# Design review: a helical minibinder against HmoA

The target was HmoA, a heme-degrading monooxygenase from Bacillaceae. Its site combines aromatic and aliphatic side chains with loops rich in arginine and lysine. The 63-residue starting binder met it with two helices joined by a short loop. All structures were modeled, so every binding effect here is a prediction, not a measurement.

Target sequence: MFLYLLDHKLHIDQSMFVLTNKDKTLYLTETQQAIDPSLLSKEDNSYKVIDGTQLLPSEQHIYVVCNHIPVTQEGMETFEERFQNRARKVEDEPGFVAIRVCRPLNSDTYVIITFWQSEEAFTIWQQSNAYKEAHKKRRTASGIDHQRPEIFPRSSYVNKYHVHHL

Starting binder: MTIEEEIREAEEELELLDEIVDYLFGKALSTGKLRDVRAWMKYSDIRDDVAAELAELRERAAA

The two are predicted to dock like this:
């Protein structure tokens, strides 16, 4: 499956989500086959979806959070492996709709997209994560040296949107 | 310590690490900060080391 974040509408037989916030408007679509590159601009972002299978609702207002994480080419395999091995507990949260882990096809920046029934559902999830004491009895792993090359060439950033259907 | 006791301790540690990794994943996605992404990956590495040790212990116990 492929996912596209576009700065324009496509005149194709695919449903598109309109993502809006105070700063900008983007268009999101998912396809089983790659879109013909002649329909895309250089500023459009193309992705391969490597994780996430939930259906997106066609008639609900949803809230979308996009985490953009630049990764070096050398770090891509290691970074993707972490998503494959996760406990997937976010998928069980109240008001969760979907997740998409997206490998960039035309950049170095992954996007991890979470879809929520409302902004309130996302906020409740954030607050439920606000405090958990990481470990109190970490004894064994402290002796293991996990020196790995830095795989993040630049800062990550997050964008949040309200969604309307076309 | 017996191999069965080592297995039990590794299983308990792995459960704790799974909780920590899940928490750090949620924090990384909610904050969008790279330091939180790095923490999630660091603890994922530690978790994988414990999982590998547990697999080795179970293999030795079955021999």
């Amino acid at each position: 499956m492929f996912l596209y974040l576009l700065d324009h509408k496509l005149h194709i037989d695919q449903s598109m989500f309109v993502l809006t916030n105070k700063d900008k408007t983007l268009y999101l679509t998912e396809t089983q086959q790659a879109i013909d590159p002649s329909l895309l601009s250089k500023e459009d972002n193309s992705y391969k979806v490597i994780d996430g299978t939930q259906l997106l609702p066609s008639e609900q207002h949803i809230y979308v959070v996009c985490n953009h994480i630049p990764v070096t080419q050398e770090g891509m395999e290691t970074f993707e492996e972490r998503f494959q091995n996760r406990a997937r507990k976010v998928e069980d949260e109240p008001g969760f709709v979907a997740i998409r882990v997206c490998r960039p096809l035309n950049s170095d920046t992954y996007v991890i997209i979470t879809f929520w029934q409302s902004e309130e559902a996302f906020t409740i999830w954030q607050q439920s994560n606000a405090y958990k004491e990481a470990h109190k009895k970490r004894r064994t792993a402290s002796g293991i040296d996990h020196q790995r090359p830095e795989i993040f060439p630049r800062s990550s950033y997050v964008n949040k949107y309200h969604v309307h259907h076309l | 310590m017996t191999i069965e006791e080592e297995i039990r301790e590794a299983e308990e540690e792995l459960e704790l690490l799974d909780e920590i990794v899940d928490y750090l994943f949620g924090k990384a996605l909610s904050t969008g900060k790279l330091r939180d992404v790095r923490a999630w990956m660091k603890y994922s590495d530690i978790r994988d080391d414990v999982a590998a040790e547990l697999a080795e212990l179970r293999e030795r116990a079955a021999a």

Each mutant was made from the running best and compared with it. Edits always refer to the binder.

## 1. I46V

On a quick pass, I46V looked neutral for predicted binding. In the binder's second helix, Ile46 had rested against the target's Ala141, and the shorter valine met the target's Ile144 instead. One small hydrophobic contact apparently replaced another, and the starting design stayed.

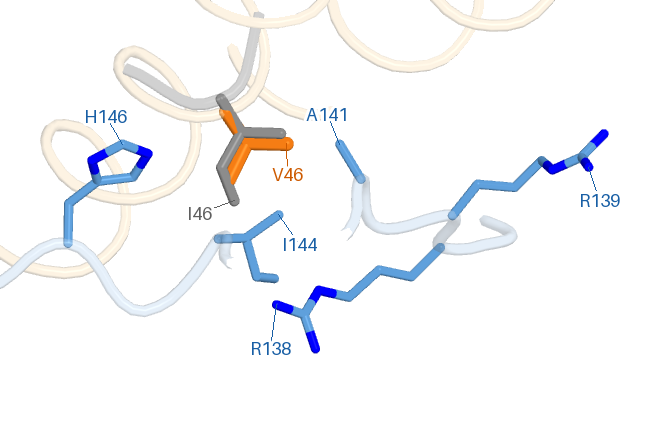
I46V with target Arg139, Ala141 and Ile144, showing the old side chain in gray, the new in orange and target residues in blue. Only one of the repeated predictions is pictured each time, with dashes for its possible hydrogen bonds; the text counts only contacts that most of the models share.

## 2. D22G + M41F

For D22G + M41F, the predicted call was no change in binding. Glycine in the first helix gave up most of the contact with the target's Lys89, while phenylalanine in the second kept methionine's target partners, Phe79, Arg82, Ile151 and Phe152. The edits may have been individually harmless or may have offset each other. Neither was kept.

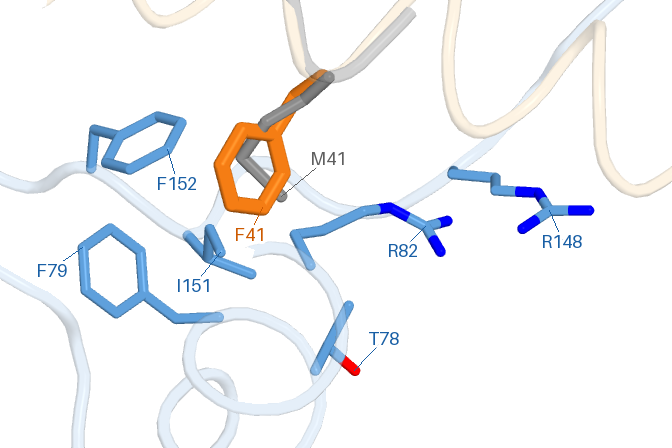
M41F with target Phe79, Arg82, Ile151 and Phe152.

## 3. Y23I

The computed verdict on Y23I was stabilizing for binding. Tyrosine in the first helix had touched the target's Asn129, whereas isoleucine lay against its Lys132 and Glu133. Salt bridges also formed from binder Glu19 to target Lys136 and from binder Lys27 to target Glu133. A compact hydrophobe probably fitted better along the carbon stems of these charged side chains. This became the running best.

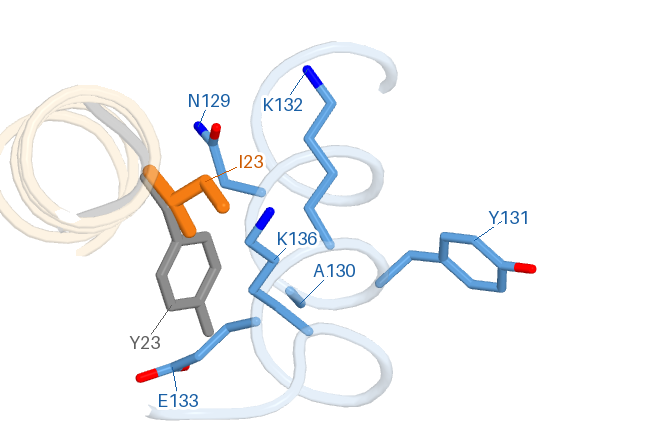
Y23I with target Asn129, Lys132, Glu133 and Lys136.

## 4. E13D + I23Y

E13D + I23Y was expected to bind less well than the running best. In the first helix, Asp13 gained a hydrogen bond to the target's Thr140, but the restored tyrosine traded target Glu133 for Asn129, and binder Glu19 lost its salt bridge. The result agreed with a preference for isoleucine, although E13D was not isolated. Both edits were dropped.

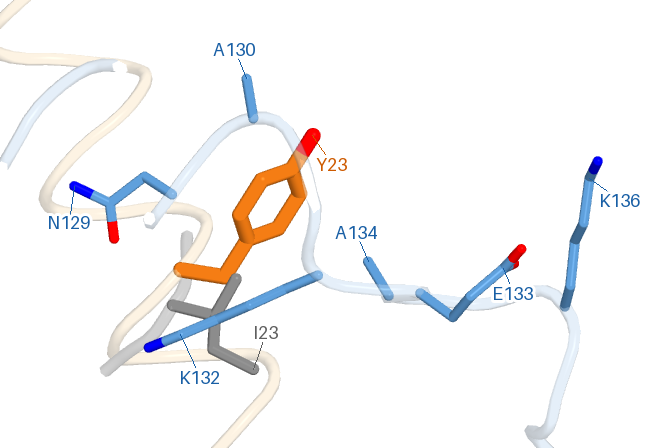
I23Y with target Asn129, Lys132 and Glu133.

## 5. S30T + K42P

S30T + K42P seemed to hurt predicted binding. Threonine, late in the first helix, still touched the target's Phe122 and Trp125 and hydrogen-bonded to its Gln126. Proline reached the target's Ile144, but binder Ser44 and Asp48 lost hold of target Arg82. Proline may have distorted the second helix, though the pair did not separate the causes. Neither edit stayed.

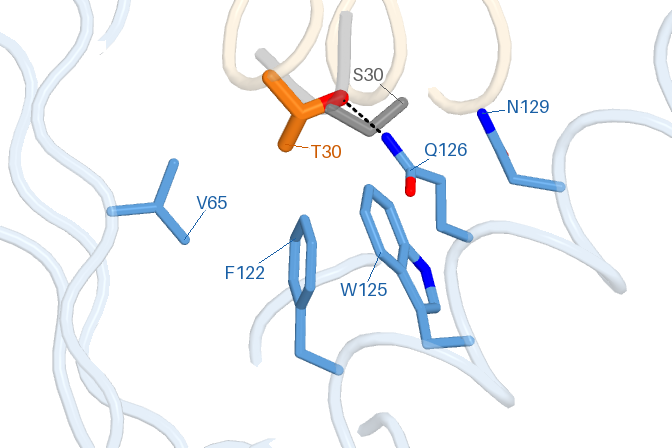
S30T with target Phe122, Trp125 and Gln126.

## 6. G26A + Y43E

The prediction for G26A + Y43E was enhanced binding. In the first helix, Ala26 made a backbone hydrogen bond to the target's Asn129, which glycine had only grazed. In the second, Glu43 replaced a nearly idle tyrosine and formed a salt bridge with the target's Arg139. Alanine favors helices and glutamate complements a basic loop, so either could have helped. Both entered the running best.

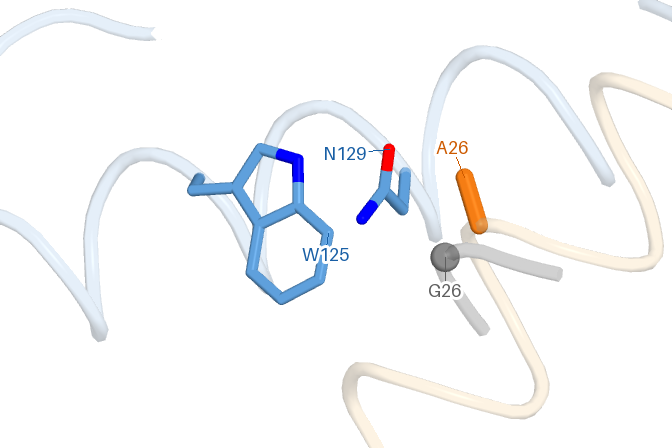
G26A with target Trp125 and Asn129.

## 7. D45W

D45W was judged stabilizing for modeled binding. Aspartate in the second helix had formed salt bridges with the target's Arg82 and Arg148. Tryptophan instead lay against target Thr78, Arg148 and Ile151 and hydrogen-bonded to Thr78. Covering this surface with a broad ring probably outweighed the lost charge pairs. The edit joined the running best.

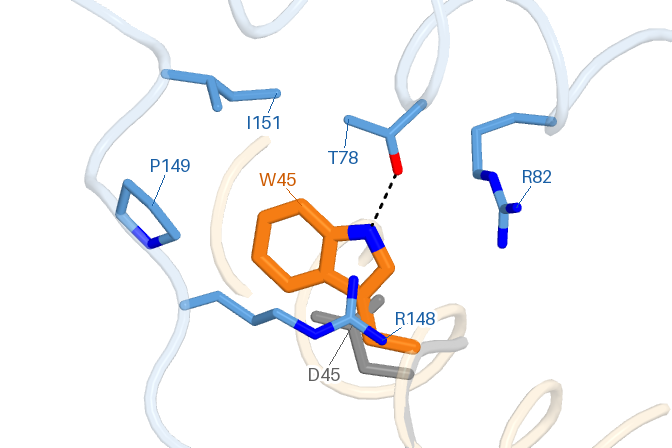
D45W with target Thr78, Arg82, Arg148 and Ile151.

## 8. I23Q + S30M

I23Q + S30M fell behind the running best in predicted binding. Glutamine kept the target's Lys132 but lost its Glu133 and Lys136. Methionine gave up serine's contact with target Phe122 and its hydrogen bond to target Asn129. The binder also settled in a different position, perhaps because of the added bulk, but neither edit could be blamed alone. Both were discarded.

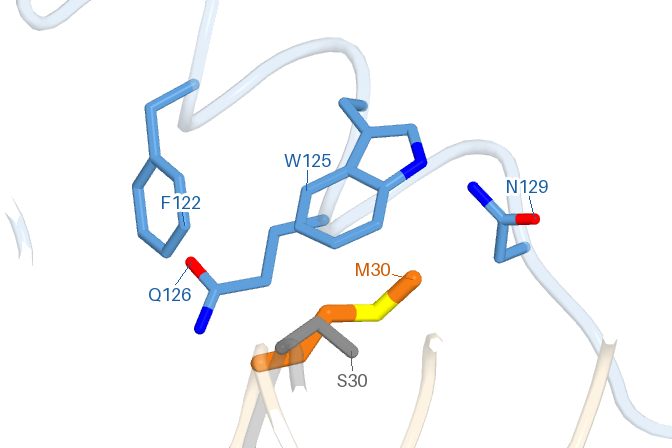
S30M with target Phe122, Trp125, Gln126 and Asn129.

## 9. K42V

K42V appeared to hurt predicted binding badly. Both lysine and valine only brushed the target, so their own contacts did not explain the drop. Nearby, binder Trp45 lost target Ile151 and binder Ile46 lost target Arg139. Valine, like the earlier proline, is a poorer helix former than lysine and may have unsettled the second helix. Lysine stayed.

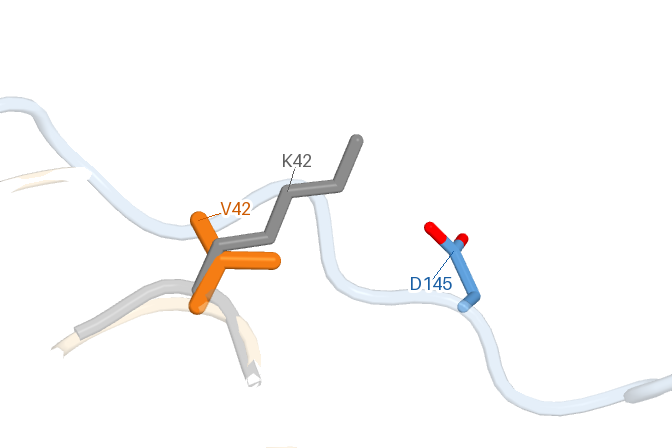
K42V with target Asp145.

## 10. A26W

The predicted call on A26W was reduced binding. Tryptophan reached the target's Val90, Phe96, Ile99 and Thr114, but the backbone hydrogen bond to target Asn129 disappeared. Binder Asp22 also lost its salt bridge to target Lys89, and binder Phe25 left target Arg86. Fitting the ring probably disturbed its neighbors, so alanine remained.

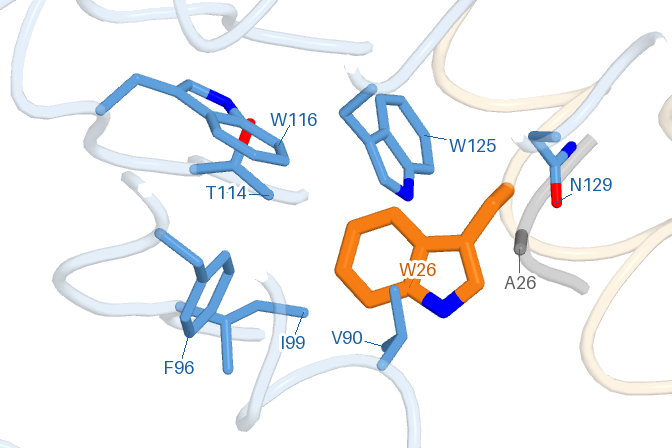
A26W with target Val90, Phe96, Ile99, Thr114 and Trp125.

## 11. D49A

For D49A, the computed verdict was strongly destabilizing for binding. Aspartate in the second helix had formed a salt bridge with the target's Arg148, while alanine made no lasting contact. Binder Trp45 also loosened against target Thr78. The charge pair may have held the arginine in place beside the tryptophan. Aspartate was retained.

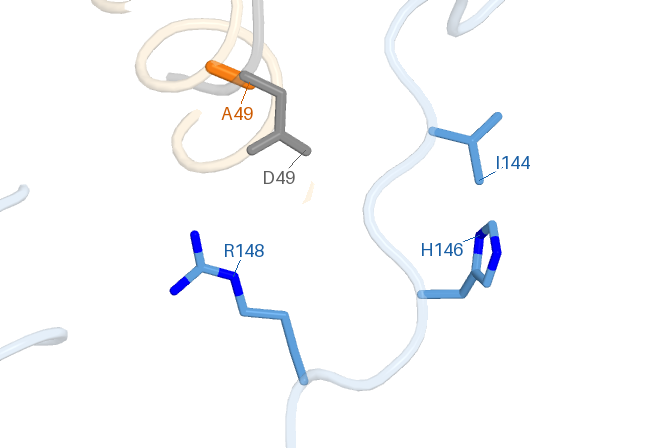
D49A with target His146 and Arg148.

## 12. E13Q

E13Q was expected to bind about as well as the running best. Glutamate had only skimmed the target's Arg139 and Thr140, and glutamine hydrogen-bonded to Thr140. A bond at the edge of the interface probably gained little over bonding to water. The edit was not adopted.

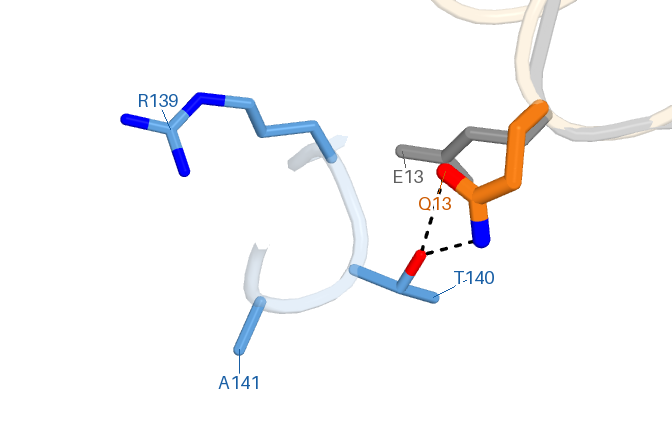
E13Q with target Arg139 and Thr140.

## 13. M41F

On its own, M41F seemed to weaken predicted binding. Phenylalanine added target Ile151 to methionine's partners, but binder Trp40 lost target Phe79, and hydrogen bonds from binder Ser44 and Trp45 to the target broke. The edit had been tolerated alongside D22G, before Trp45 arrived, so the rigid ring may now have crowded this patch. Methionine stayed.

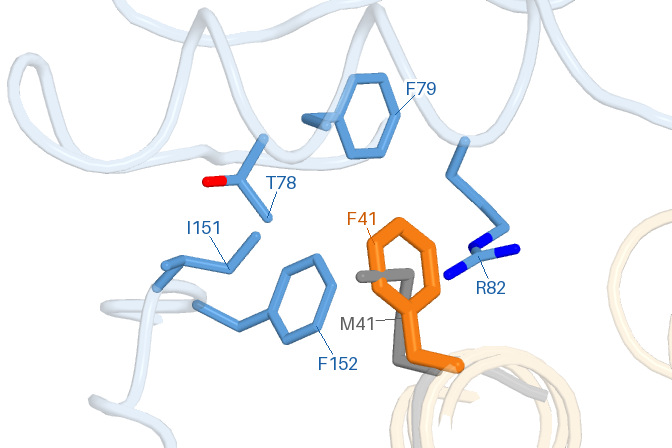
M41F with target Thr78, Phe79, Arg82, Ile151 and Phe152.

## 14. I46A

I46A was predicted to do little to binding. Alanine gave up most of isoleucine's contact with the target's Arg139, which gained a salt bridge to binder Glu13. As with valine, the result suggested that bulk mattered little here. The running best was unchanged.

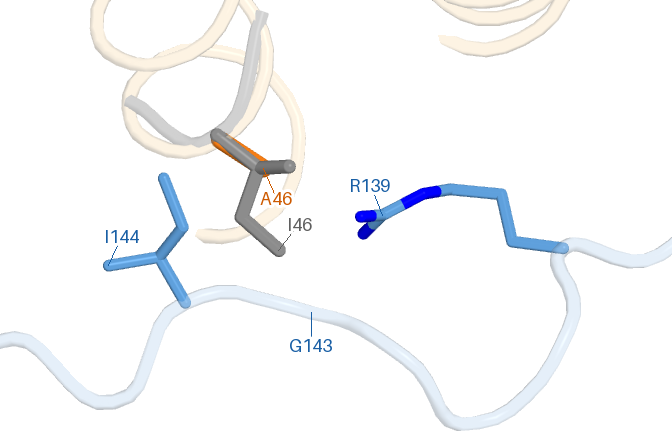
I46A with target Arg139 and Ile144.

## 15. E19D

The modeled verdict on E19D was neutral for binding. Glutamate in the first helix had grazed the target's Lys137, and aspartate grazed its Lys89. Neither formed a salt bridge in this background, so there was probably little to lose. The edit was set aside.

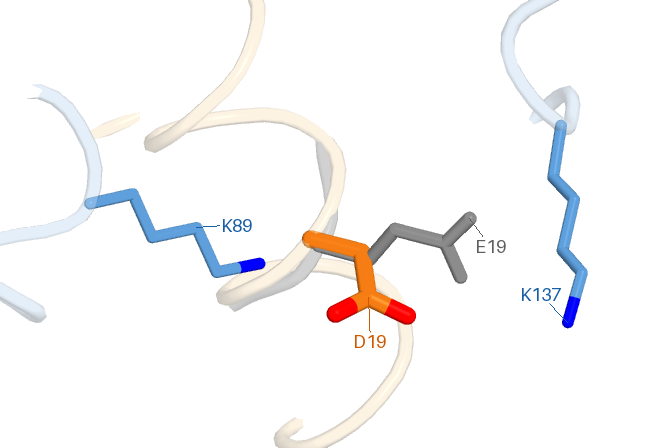
E19D with target Lys89 and Lys137.

## 16. W45H

W45H trailed the running best in expected binding. Histidine touched the target's Arg82 and Arg148 but lost its Thr78 and Ile151, including the hydrogen bond. The smaller, more polar ring apparently could not span the same surface. Tryptophan was kept.

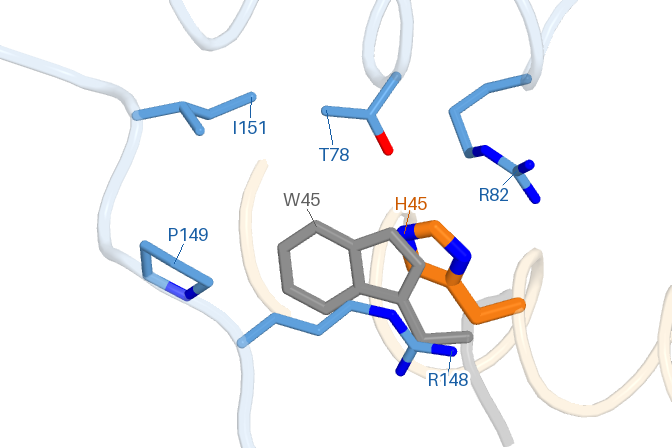
W45H with target Thr78, Arg82, Arg148 and Ile151.

## 17. R38E

R38E appeared to damage predicted binding severely. Both residues, early in the second helix, lay against the target's Phe152, but the salt bridge to target Glu150 gave way to neighboring negative charges. Lost attraction and added repulsion were the likely causes. Arginine stayed.

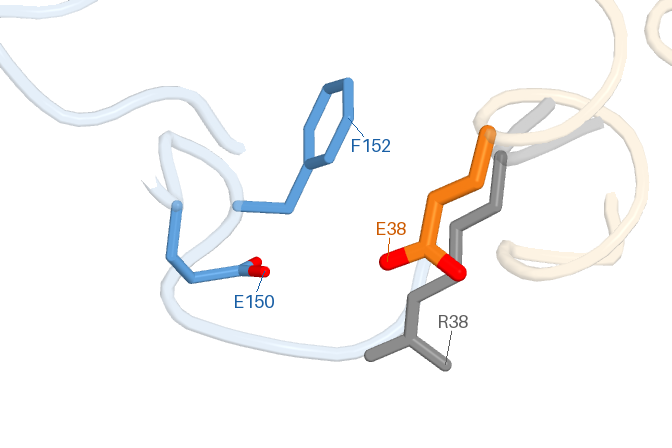
R38E with target Glu150 and Phe152.

## 18. L16M

The predicted call on L16M was no change in binding. In the first helix, leucine and methionine both rested against the target's Lys137, whose carbon stem seemed to accept either hydrophobe. Leucine remained.

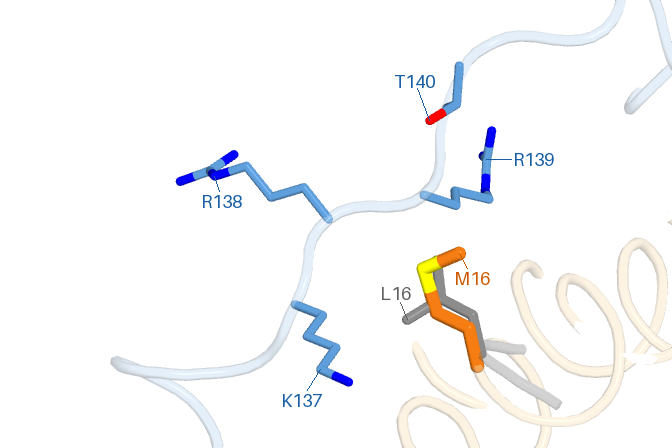
L16M with target Lys137 and Arg139.

## 19. D22E

The computed verdict on D22E was destabilizing for binding. Glutamate touched the target's Ala87 and Lys89 but lost the salt bridge to Lys89, and binder Ser30 lost its hydrogen bond to target Asn129. The longer chain may have misplaced the charge. Glycine had been tolerated in mutant 2, but that background had no such bridge to lose. Aspartate was kept.

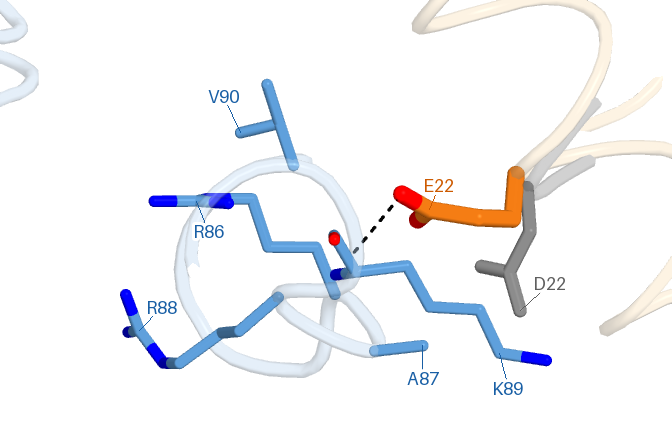
D22E with target Arg86, Ala87 and Lys89.

## The resulting design

The overall best was mutant 7, carrying Y23I + G26A + Y43E + D45W. Its predicted binding was far better than that of the starting design, and its interface was modeled with confidence.

Final binder: MTIEEEIREAEEELELLDEIVDILFAKALSTGKLRDVRAWMKESWIRDDVAAELAELRERAAA

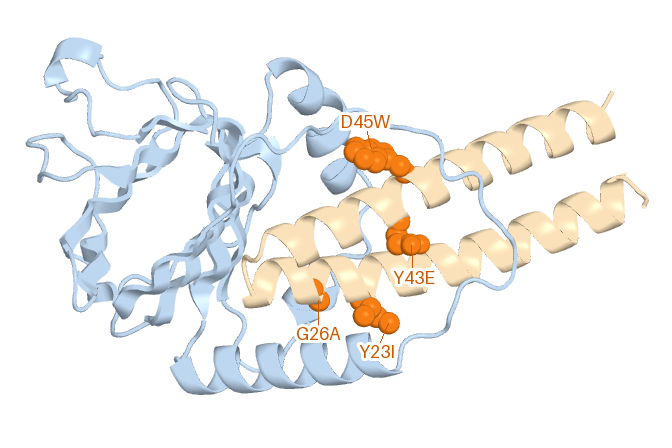
The final complex, with the target in pale blue, the binder in pale orange and side chains changed from the start as orange spheres.

## What the target wants

On the binder's second helix, the predictions favored a large aromatic at 45 against target Thr78, Arg148 and Ile151, with flexible methionine beside it at 41. They strongly favored matched charges: binder Arg38 facing target Glu150, and binder Asp49 facing target Arg148. Binder Glu43 paired with target Arg139, although its benefit was seen only together with G26A.

On the first helix, they favored a compact hydrophobe at 23, a small residue at 26 near target Trp125 and Asn129, and aspartate over glutamate at 22. Serine remained the choice at 30, though its replacements were tried only in pairs. Binder Phe25, Leu29, Leu34, Val37 and Trp40 supplied further hydrophobic contact but were never varied, while positions 13, 16, 19 and 46 tolerated the single edits tried.

The predictions argued against an acid at binder position 38, removing the charge at 49, a smaller ring at 45, poor helix formers at 42, and bulky rings at 26 or, alongside Trp45, at 41.